# Reshaping an antibody interface on a YcbK family protein

The surface this antibody Fv covers has two main parts: an exposed loop flanked by short helical segments, and a patch of strands and turns near the C-terminus. It belongs to a YcbK family protein from Negativicutes, and the sequence may be just one domain of that protein. Nothing here is measured in the lab, since the structures and the effects on binding are all computed.

Target: MLSKYFYESELECKGYQRGNGCCNGLPADGMNVELMQKLDALREAVQRPVYVTSGYRCPIHNSKVSYATLSFHTKGMAADIYCDGMTVDELADKAVNIGFRGVERNYDMDYVHVDVRPEQYYFVHLNGADYECDGRGNII

Starting Fv: VH: QVKLQQSGAEFVKAGASVKLSCKTSGYTFTRQGMHWVKQSPGQGLEWIGEIDPYFGDTNYNQKFKGKATLTVDKSSSTAYMHLNSLTSEDSAVYYCTSGRNGFDSWGQGTTVTVSS VL: DIELTQSPLSLPVSLGDQASISCTSSQSVQNENGVIYLHWYLQKPGQSPKLLIYTASYRASGVPDRFSGSGSGTDFTLKISRVEAADLGIYFCSQRLYGLTTFGGGTKLEIK

Computed backbone of the complex, before any changes:
Amino acid sequence: MLSKYFYESELECKGYQRGNGCCNGLPADGMNVELMQKLDALREAVQRPVYVTSGYRCPIHNSKVSYATLSFHTKGMAADIYCDGMTVDELADKAVNIGFRGVERNYDMDYVHVDVRPEQYYFVHLNGADYECDGRGNII
Amino acid sequence: QVKLQQSGAEFVKAGASVKLSCKTSGYTFTRQGMHWVKQSPGQGLEWIGEIDPYFGDTNYNQKFKGKATLTVDKSSSTAYMHLNSLTSEDSAVYYCTSGRNGFDSWGQGTTVTVSS
Amino acid sequence: DIELTQSPLSLPVSLGDQASISCTSSQSVQNENGVIYLHWYLQKPGQSPKLLIYTASYRASGVPDRFSGSGSGTDFTLKISRVEAADLGIYFCSQRLYGLTTFGGGTKLEIK
Repeated sequence: MLSKYFYESELECKGYQRGNGCCNGLPADGMNVELMQKLDALREAVQRPVYVTSGYRCPIHNSKVSYATLSFHTKGMAADIYCDGMTVDELADKAVNIGFRGVERNYDMDYVHVDVRPEQYYFVHLNGADYECDGRGNII
Repeated sequence: QVKLQQSGAEFVKAGASVKLSCKTSGYTFTRQGMHWVKQSPGQGLEWIGEIDPYFGDTNYNQKFKGKATLTVDKSSSTAYMHLNSLTSEDSAVYYCTSGRNGFDSWGQGTTVTVSS
Repeated sequence: DIELTQSPLSLPVSLGDQASISCTSSQSVQNENGVIYLHWYLQKPGQSPKLLIYTASYRASGVPDRFSGSGSGTDFTLKISRVEAADLGIYFCSQRLYGLTTFGGGTKLEIK
């Protein structure tokens, strides 16, 4: 297991399974330790399974699913997650309280992105665009 | 407010090199990627490449591989583009640009004029 | 590379006219999650380009509602409902699918 609650297969790049011509796996240096510690803490706080829709993305796979120059998924520092029975806002509020420094509320696709970037940045993704927000999801 | 301040015009001889700068303010430098765009006289826009200002990773338009080199200095919030082996075809206005939802911030442009 | 073809190359108008500019891509500019990476810029004489429309249809901050974008897949349109003098210049579309940015050749909006 990668951590107390998460297996390697949950965090591995999904590009191989989608036929994107990349290797199945994790980054060479493994997943970021702080990310995994905070994911475990979040799992304990919500008292239910936390599902990972995207963890590590190799550069090839990332280029097919993201337009961003800067992606913490390519460094094993980010995960896209959801919990059954929780709204995006409920899960994101928990993630902010756990201390994730990057938190995206993705209302278009109904998931939360969490990461361990060096400086705090919260944002919402709505109608194809990103808007900076506060820790409660209010666009500023 | 976001500001991208580019270095001044360059008048250089063919075969020389030039290093252009783009100093940023009004946002956290390491939050967004930095891009460079070429505009030749009377012509459209060509994307040169991008740099991840936190990790330093670059991605270039194949046309500009070997011509352009992108770097950053995080301590001064400044991006750089080095152009080598200049020819008259390199005479253009060069922009730095950034943004989360398209390129919403542009530098004022730096004119490079290459003489024979 | 994804090529963007703009039409027309030059669009002469009278002030107050409606204007319509086309951008056609050589392949879809939507990723597998449905995100559209098609944007519009205006470059006024002597100025840097400025973002008008992002993700095909959303106006950038401060852009008047007389500008509208539409389209999907490979065919995109920018419309100006009532052209003003401030709208004159060169319009570019752009795309950024698969980590590569390309621009259309431009459409010059000018007075008849």

Binder residues are labelled VH or VL and numbered sequentially along each chain, not by an antibody scheme. Residues without a chain label are the target's. Each step is compared with the parent, meaning the best design up to that point.

## Step 1: VL Tyr98 to His

VL Tyr98, in CDR-L3, rests against Lys64 in a helical part of the target. With histidine there, the Fv is expected to be a weaker binder. The variant cannot be placed on the target with confidence, so there are no contacts to explain the loss. The starting design remains the parent.

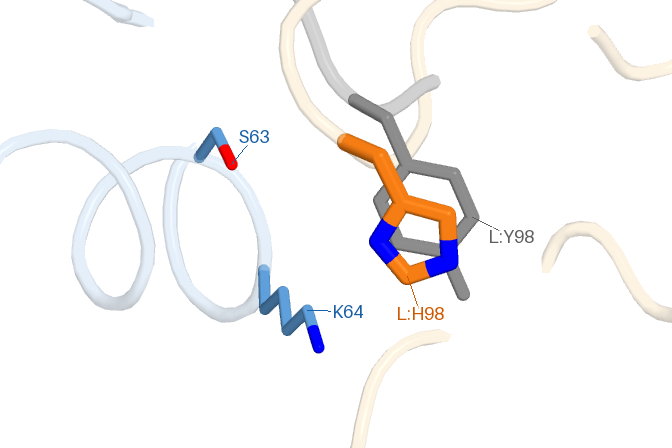
VL Tyr98 to His near Ser63 and Lys64, with the old side chain in gray, the new one in orange and target residues in blue. Dashes in these pictures mark polar contacts in a single prediction; some don't hold up in repeat predictions, and the text doesn't count them.

## Step 2: VL Asn31 to Trp

In CDR-L1, VL Asn31 only grazes Lys64 and Val65. The substitution is predicted to be helpful, and it is carried forward. Tryptophan lies along Lys64, Val65, Ser66 and Tyr67, where the helix runs into the loop. Its broad indole probably covers surface that asparagine leaves open in this parent.

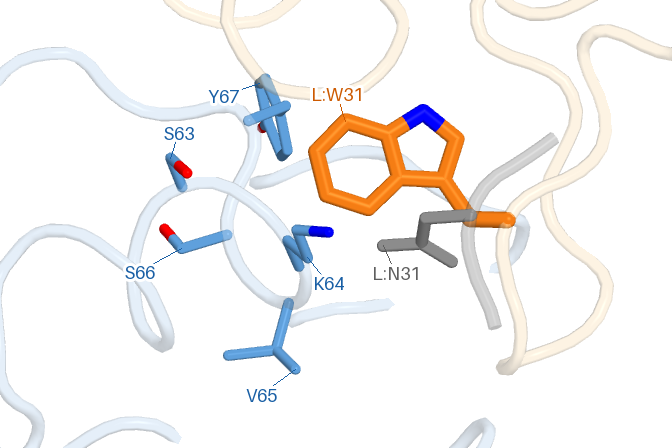
VL Asn31 to Trp beside the target stretch from Ser63 to Tyr67.

## Step 3: VH Gly99 to Ile

VH Gly99, in CDR-H3, has no lasting contact with the target. The predicted effect of isoleucine is positive, making this the new parent.

The new side chain packs against Tyr67, plausibly filling a gap with hydrophobic surface that suits an aromatic ring. Its neighbours adjust as well. VH Arg100 trades a hydrogen bond to Tyr121 for one to the Asp130 backbone, while VH Asn101 reaches Asp130 through a backbone-to-backbone bond and picks up His125. VL Tyr54 loses its hydrogen bond to Tyr131.

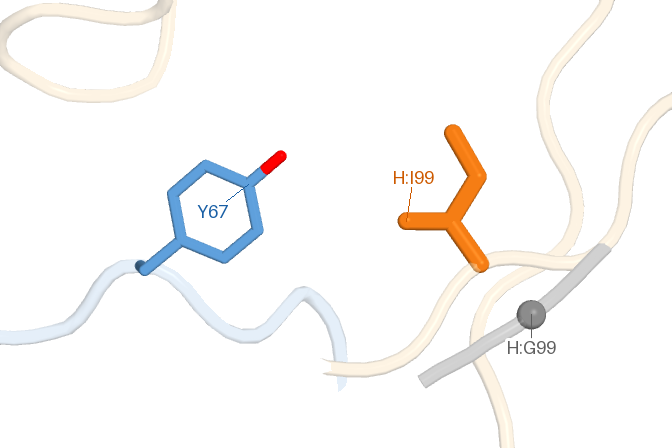
VH Gly99 to Ile, shown with Tyr67.

## Step 4: VH Tyr54 to Leu

VH Tyr54, in CDR-H2, sits against Phe72 and Pro118. Predicted binding is stronger with leucine, which stays in the design. It keeps both contacts and adds Leu70, suggesting that a compact aliphatic group fits this nonpolar patch well. Across the interface, VL Glu32 gains contact with Val65, and VL Tyr98 forms a backbone-to-backbone hydrogen bond with Ser63.

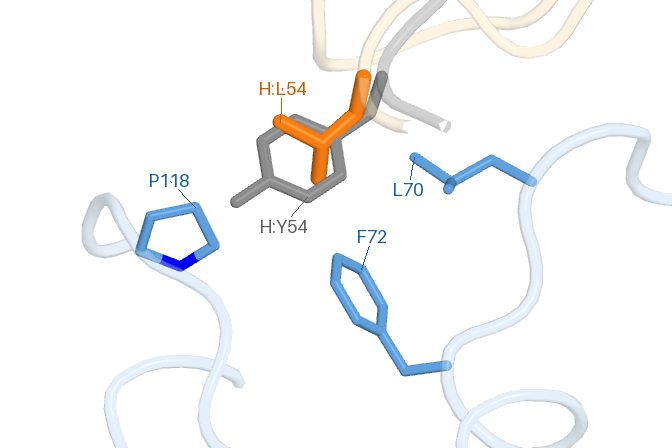
VH Tyr54 to Leu among Leu70, Phe72 and Pro118.

## Step 5: VH Gly33 to Asp

VH Gly33, in CDR-H1, just brushes Thr69. The aspartate variant is expected to be a much weaker binder and is set aside.

VH Asp33 presses against Leu70 but makes no hydrogen bond to the target. Meanwhile, VH His35 loses its bond to Thr69, and VH Leu54 and VH Phe55 both come away from Leu70. A likely reading is that, in this setting, the carboxylate disrupts existing contacts without finding polar partners to compensate.

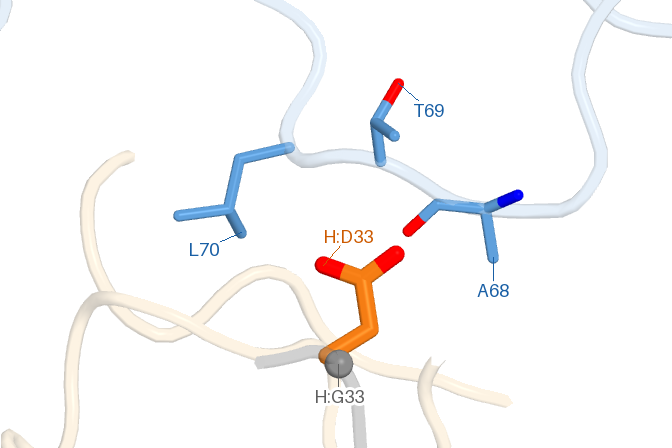
VH Gly33 to Asp next to Ala68, Thr69 and Leu70.

## Step 6: VH Gly33 to Asp, VH Asn101 to Tyr, VL Trp31 to Asn and VL Tyr98 to Asp

In the parent, VH Gly33 skims Thr69, and VH Asn101 touches His125, Ala129 and Asp130, hydrogen bonding to the last. VL Trp31 covers Lys64 through Tyr67, while VL Tyr98 lies on Lys64 and bonds to the Ser63 backbone. Together, the substitutions are superior by the computed score, and all four go forward.

VH Asp33 now hydrogen bonds to the backbone of Thr69 and Leu70, although the same neighbouring contacts are lost as in step 5. VH Tyr101 keeps the packing and the backbone bond at Asp130, and also reaches the loop, where it bonds to Ser66 and the Tyr67 backbone and packs against the Tyr67 residue. VL Asp98 forms a salt bridge with Lys64. VL Asn31 touches only Lys64, but VL Asn33 and VL Tyr37 pick up Val65 and Ser66, respectively.

No single substitution can take the credit. The contrast with step 5 does suggest that aspartate at VH 33 is acceptable when its surroundings let it find backbone partners.

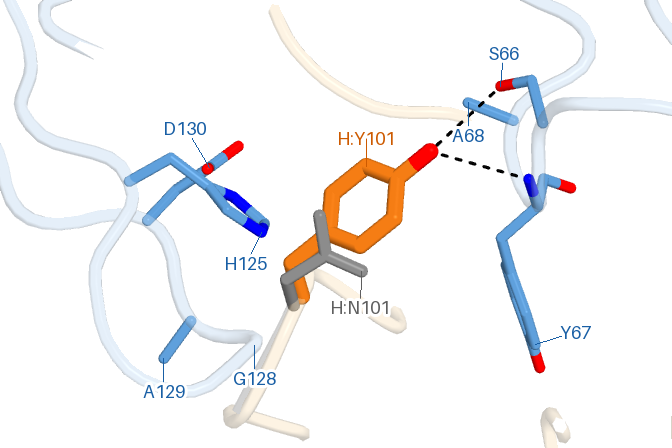
VH Asn101 to Tyr with Ser66, Tyr67, Ala68, His125, Gly128, Ala129 and Asp130.

## Step 7: VH Gln32 to Asn

VH Gln32, in CDR-H1, has only a glancing contact with Leu70. Shortening it is predicted to be harmless but brings no gain, so the parent stands. Asparagine is just as marginal a contact, which probably explains why the length of this amide matters little.

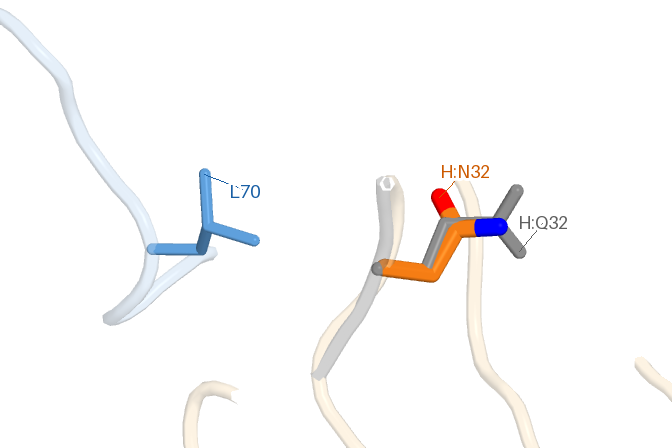
VH Gln32 to Asn near Leu70.

## Step 8: VL Glu32 to Pro

VL Glu32, in CDR-L1, packs against Lys64 and shares a backbone-to-backbone hydrogen bond with it. Proline is predicted to be very harmful and is dropped. No reliable pose emerges, so the cause is uncertain. Proline lacks a backbone NH, restricts the loop's shape and removes the negative charge, and any of these could matter.

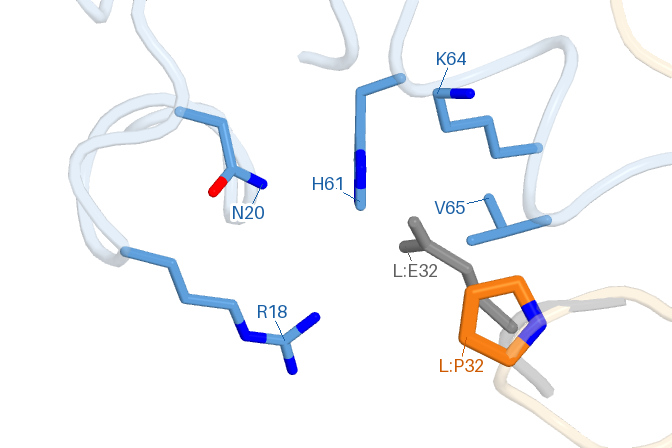
VL Glu32 to Pro with Arg18, Asn20, His61, Lys64 and Val65.

## Step 9: VL Ala56 to Val and VL Leu100 to Gln

Neither VL Ala56 in CDR-L2 nor VL Leu100 in CDR-L3 touches the target consistently. The predicted effect of the pair is positive, and both enter the parent.

The new residues make no steady target contact either. In fact, VH Arg31 loses its salt bridge with Glu132, and VL Tyr37 leaves Ser66. The contacts do not account for this gain, though an indirect effect on loop shape is possible.

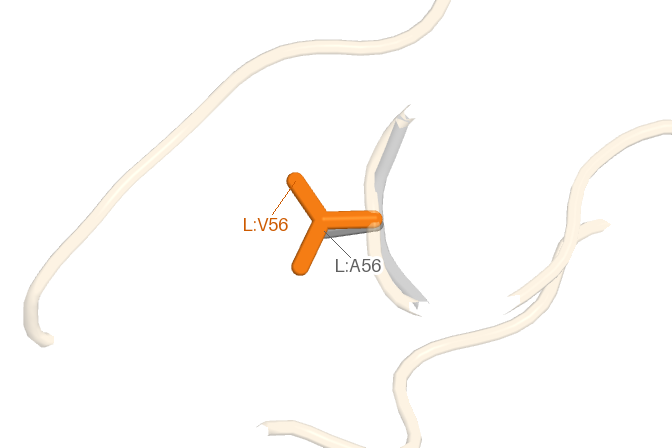
VL Ala56 to Val, with no target residue close enough to draw.

## Step 10: VH Glu50 to Asp, VH Phe55 to Gln, VH Asn59 to Arg and VL Asn31 to Ser

VH Glu50 hydrogen bonds to Thr69, which VH Asn59 only just reaches. VH Phe55 lies against Phe72 and Lys75, and VL Asn31 against Lys64. Predicted binding is weaker for this combination, so none of it is kept.

VH Asp50 preserves the hydrogen bond, VH Arg59 contacts Ser63 and Thr69, and VH Asp52 gains Thr69. However, VH Gln55 retains only Lys75, and VL Ser31 hardly reaches Lys64. Losing aromatic packing on Phe72 is a plausible cost, but it cannot be separated from the other changes.

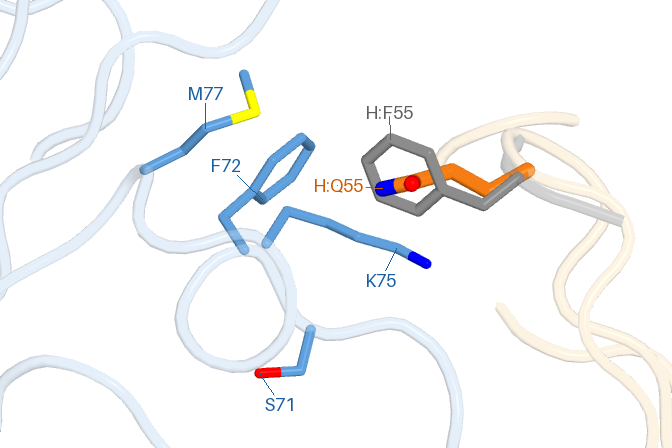
VH Phe55 to Gln with Ser71, Phe72, Lys75 and Met77.

## Step 11: VH Asp52 to Val

VH Asp52, in CDR-H2, rests on Leu70. Predicted binding is about the same with valine, and the aspartate stays. Valine touches both Thr69 and Leu70, VH Phe55 regains Leu70, and VH Tyr101 adds packing and a hydrogen bond at Ala68. The charge seems dispensable here, and the extra contacts bring no clear benefit.

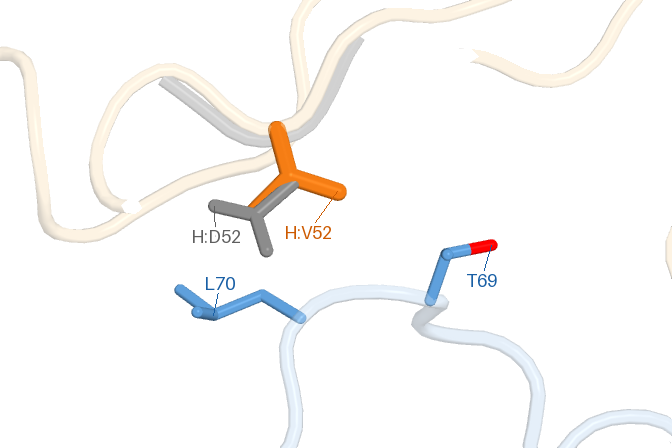
VH Asp52 to Val beside Thr69 and Leu70.

## Step 12: VL Val35 to Phe

VL Val35, in CDR-L1, sits at the edge of contact with Met109. The predicted effect is neutral, leaving the parent in place. The ring does settle against Met109, and VL Asn31 gains Val65, but VL Asn33 loses its hydrogen bond to the Val65 backbone. These changes may simply cancel.

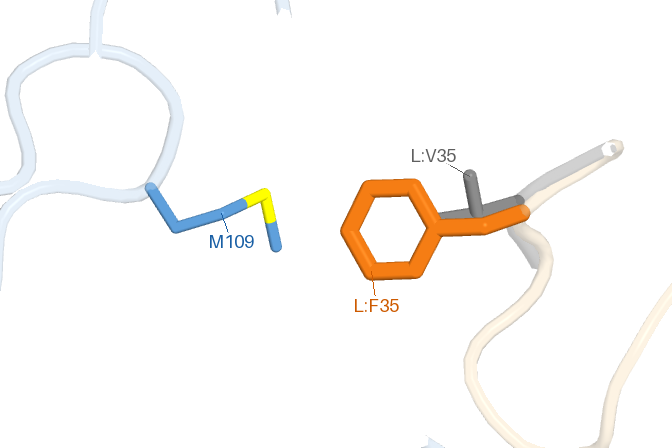
VL Val35 to Phe, shown with Met109.

## Step 13: VH Thr30 to Asp, VH Phe55 to Lys, VH Phe103 to Tyr and VL Glu32 to Ile

VH Thr30 grazes Leu70, VH Phe55 covers Phe72 and Lys75, and VH Phe103 lies against Tyr131. VL Glu32 holds Lys64 through packing and a backbone bond, and it forms a salt bridge with Arg18. This variant is far inferior by the computed score and is discarded.

It has no dependable pose to inspect. Lysine at VH 55 would put a positive charge near Lys75, and isoleucine at VL 32 cannot pair with Arg18. Both are reasonable suspects, but neither is tested alone.

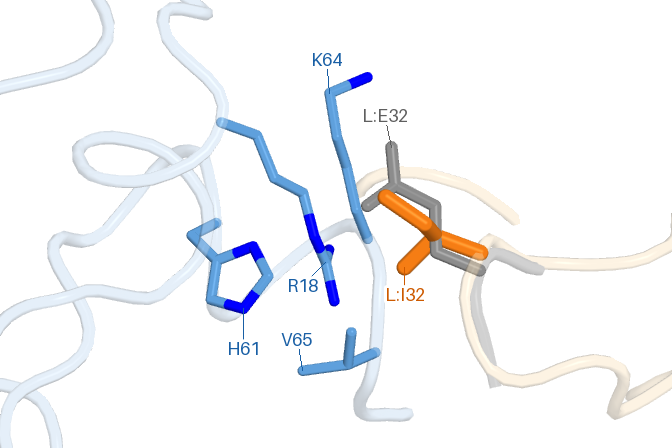
VL Glu32 to Ile, drawn in the parent's pose with Arg18, His61, Lys64 and Val65.

## Step 14: VL Tyr58 to Phe

VL Tyr58, in CDR-L2, leans on Asn127. Removing its hydroxyl is predicted to make no real difference, so the tyrosine remains. Phenylalanine keeps the same contact, which suggests that the ring provides it.

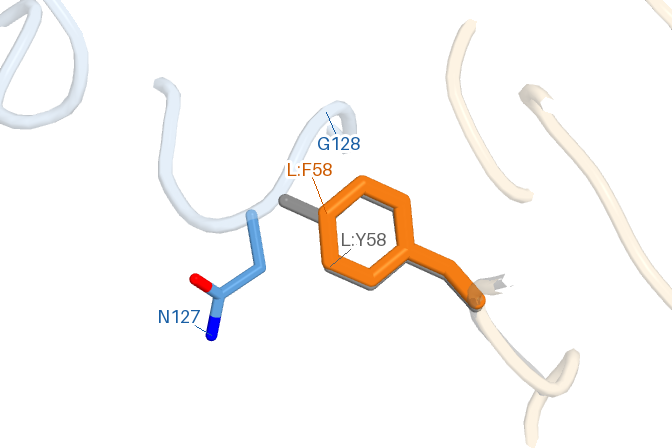
VL Tyr58 to Phe near Asn127 and Gly128.

## Step 15: VH Glu50 to Asn

VH Glu50, in CDR-H2, hydrogen bonds to Thr69. The variant is expected to bind about as well as the parent and is not adopted.

Asparagine keeps that bond, so a neutral polar partner appears sufficient. VH Asp52 and VH Asn59 also engage Thr69, and VL Asn31 gains Val65. Against that, VH Asp33 loses its packing on Leu70, and VL Asn33 its bond to Val65.

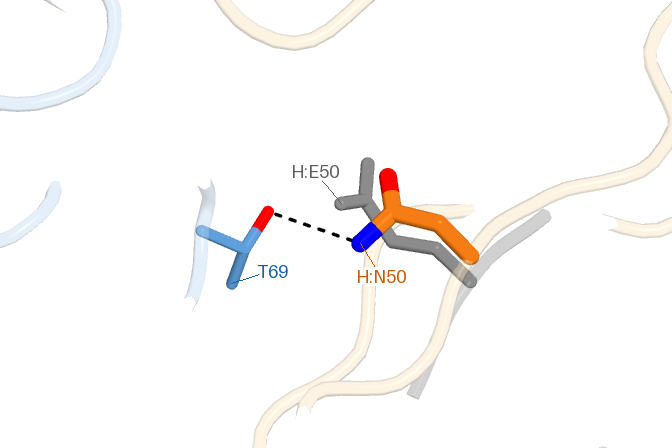
VH Glu50 to Asn next to Thr69.

## The resulting design

The best design overall comes from step 9. It is expected to be a much stronger binder than the starting Fv, and its modelled interface is confident. It carries Asp33, Leu54, Ile99 and Tyr101 in VH, and Val56, Asp98 and Gln100 in VL.

Final Fv: VH: QVKLQQSGAEFVKAGASVKLSCKTSGYTFTRQDMHWVKQSPGQGLEWIGEIDPLFGDTNYNQKFKGKATLTVDKSSSTAYMHLNSLTSEDSAVYYCTSIRYGFDSWGQGTTVTVSS VL: DIELTQSPLSLPVSLGDQASISCTSSQSVQNENGVIYLHWYLQKPGQSPKLLIYTVSYRASGVPDRFSGSGSGTDFTLKISRVEAADLGIYFCSQRLDGQTTFGGGTKLEIK

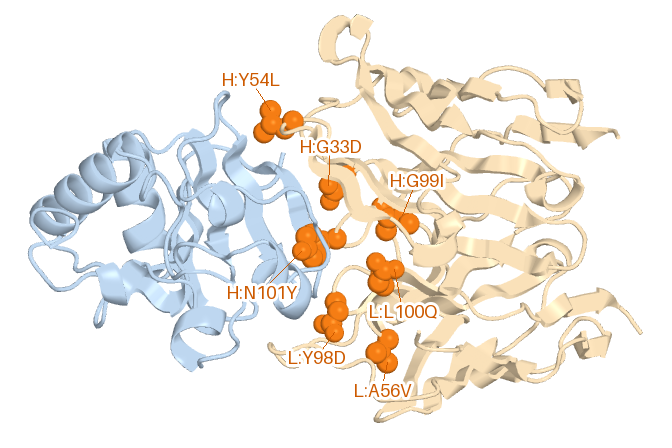
The whole final complex, with the target in pale blue, the binder in pale orange and side chains that differ from the start as orange spheres.

## What this target wants from a binder

The predictions favor a close fit around the stretch from Lys64 to Leu70. Tyr67 takes hydrophobic or aromatic packing from VH Ile99, VH Tyr101 and VL Tyr37, with a backbone hydrogen bond from VL Arg96. VH Tyr101 also links this loop to the strand around Asp130. Thr69 suits a polar partner at VH 50, charged or neutral.

Around that core, the favored design sets nonpolar side chains, VH Leu54 and VH Phe55, against Phe72. Acids face the basic residues: VL Glu32 at Arg18, VL Asp98 at Lys64 and VH Asp57 at Lys75. At Asn127, either tyrosine or phenylalanine serves at VL 58.

The predictions argue against proline at VL 32, histidine at VL 98, and aspartate at VH 33 where it cannot hydrogen bond to the loop. Polar replacements for VH Phe55 also look risky, though they appear only in combinations. Extra nonpolar contact at VH 52 or VL 35 is tolerated but offers no predicted gain.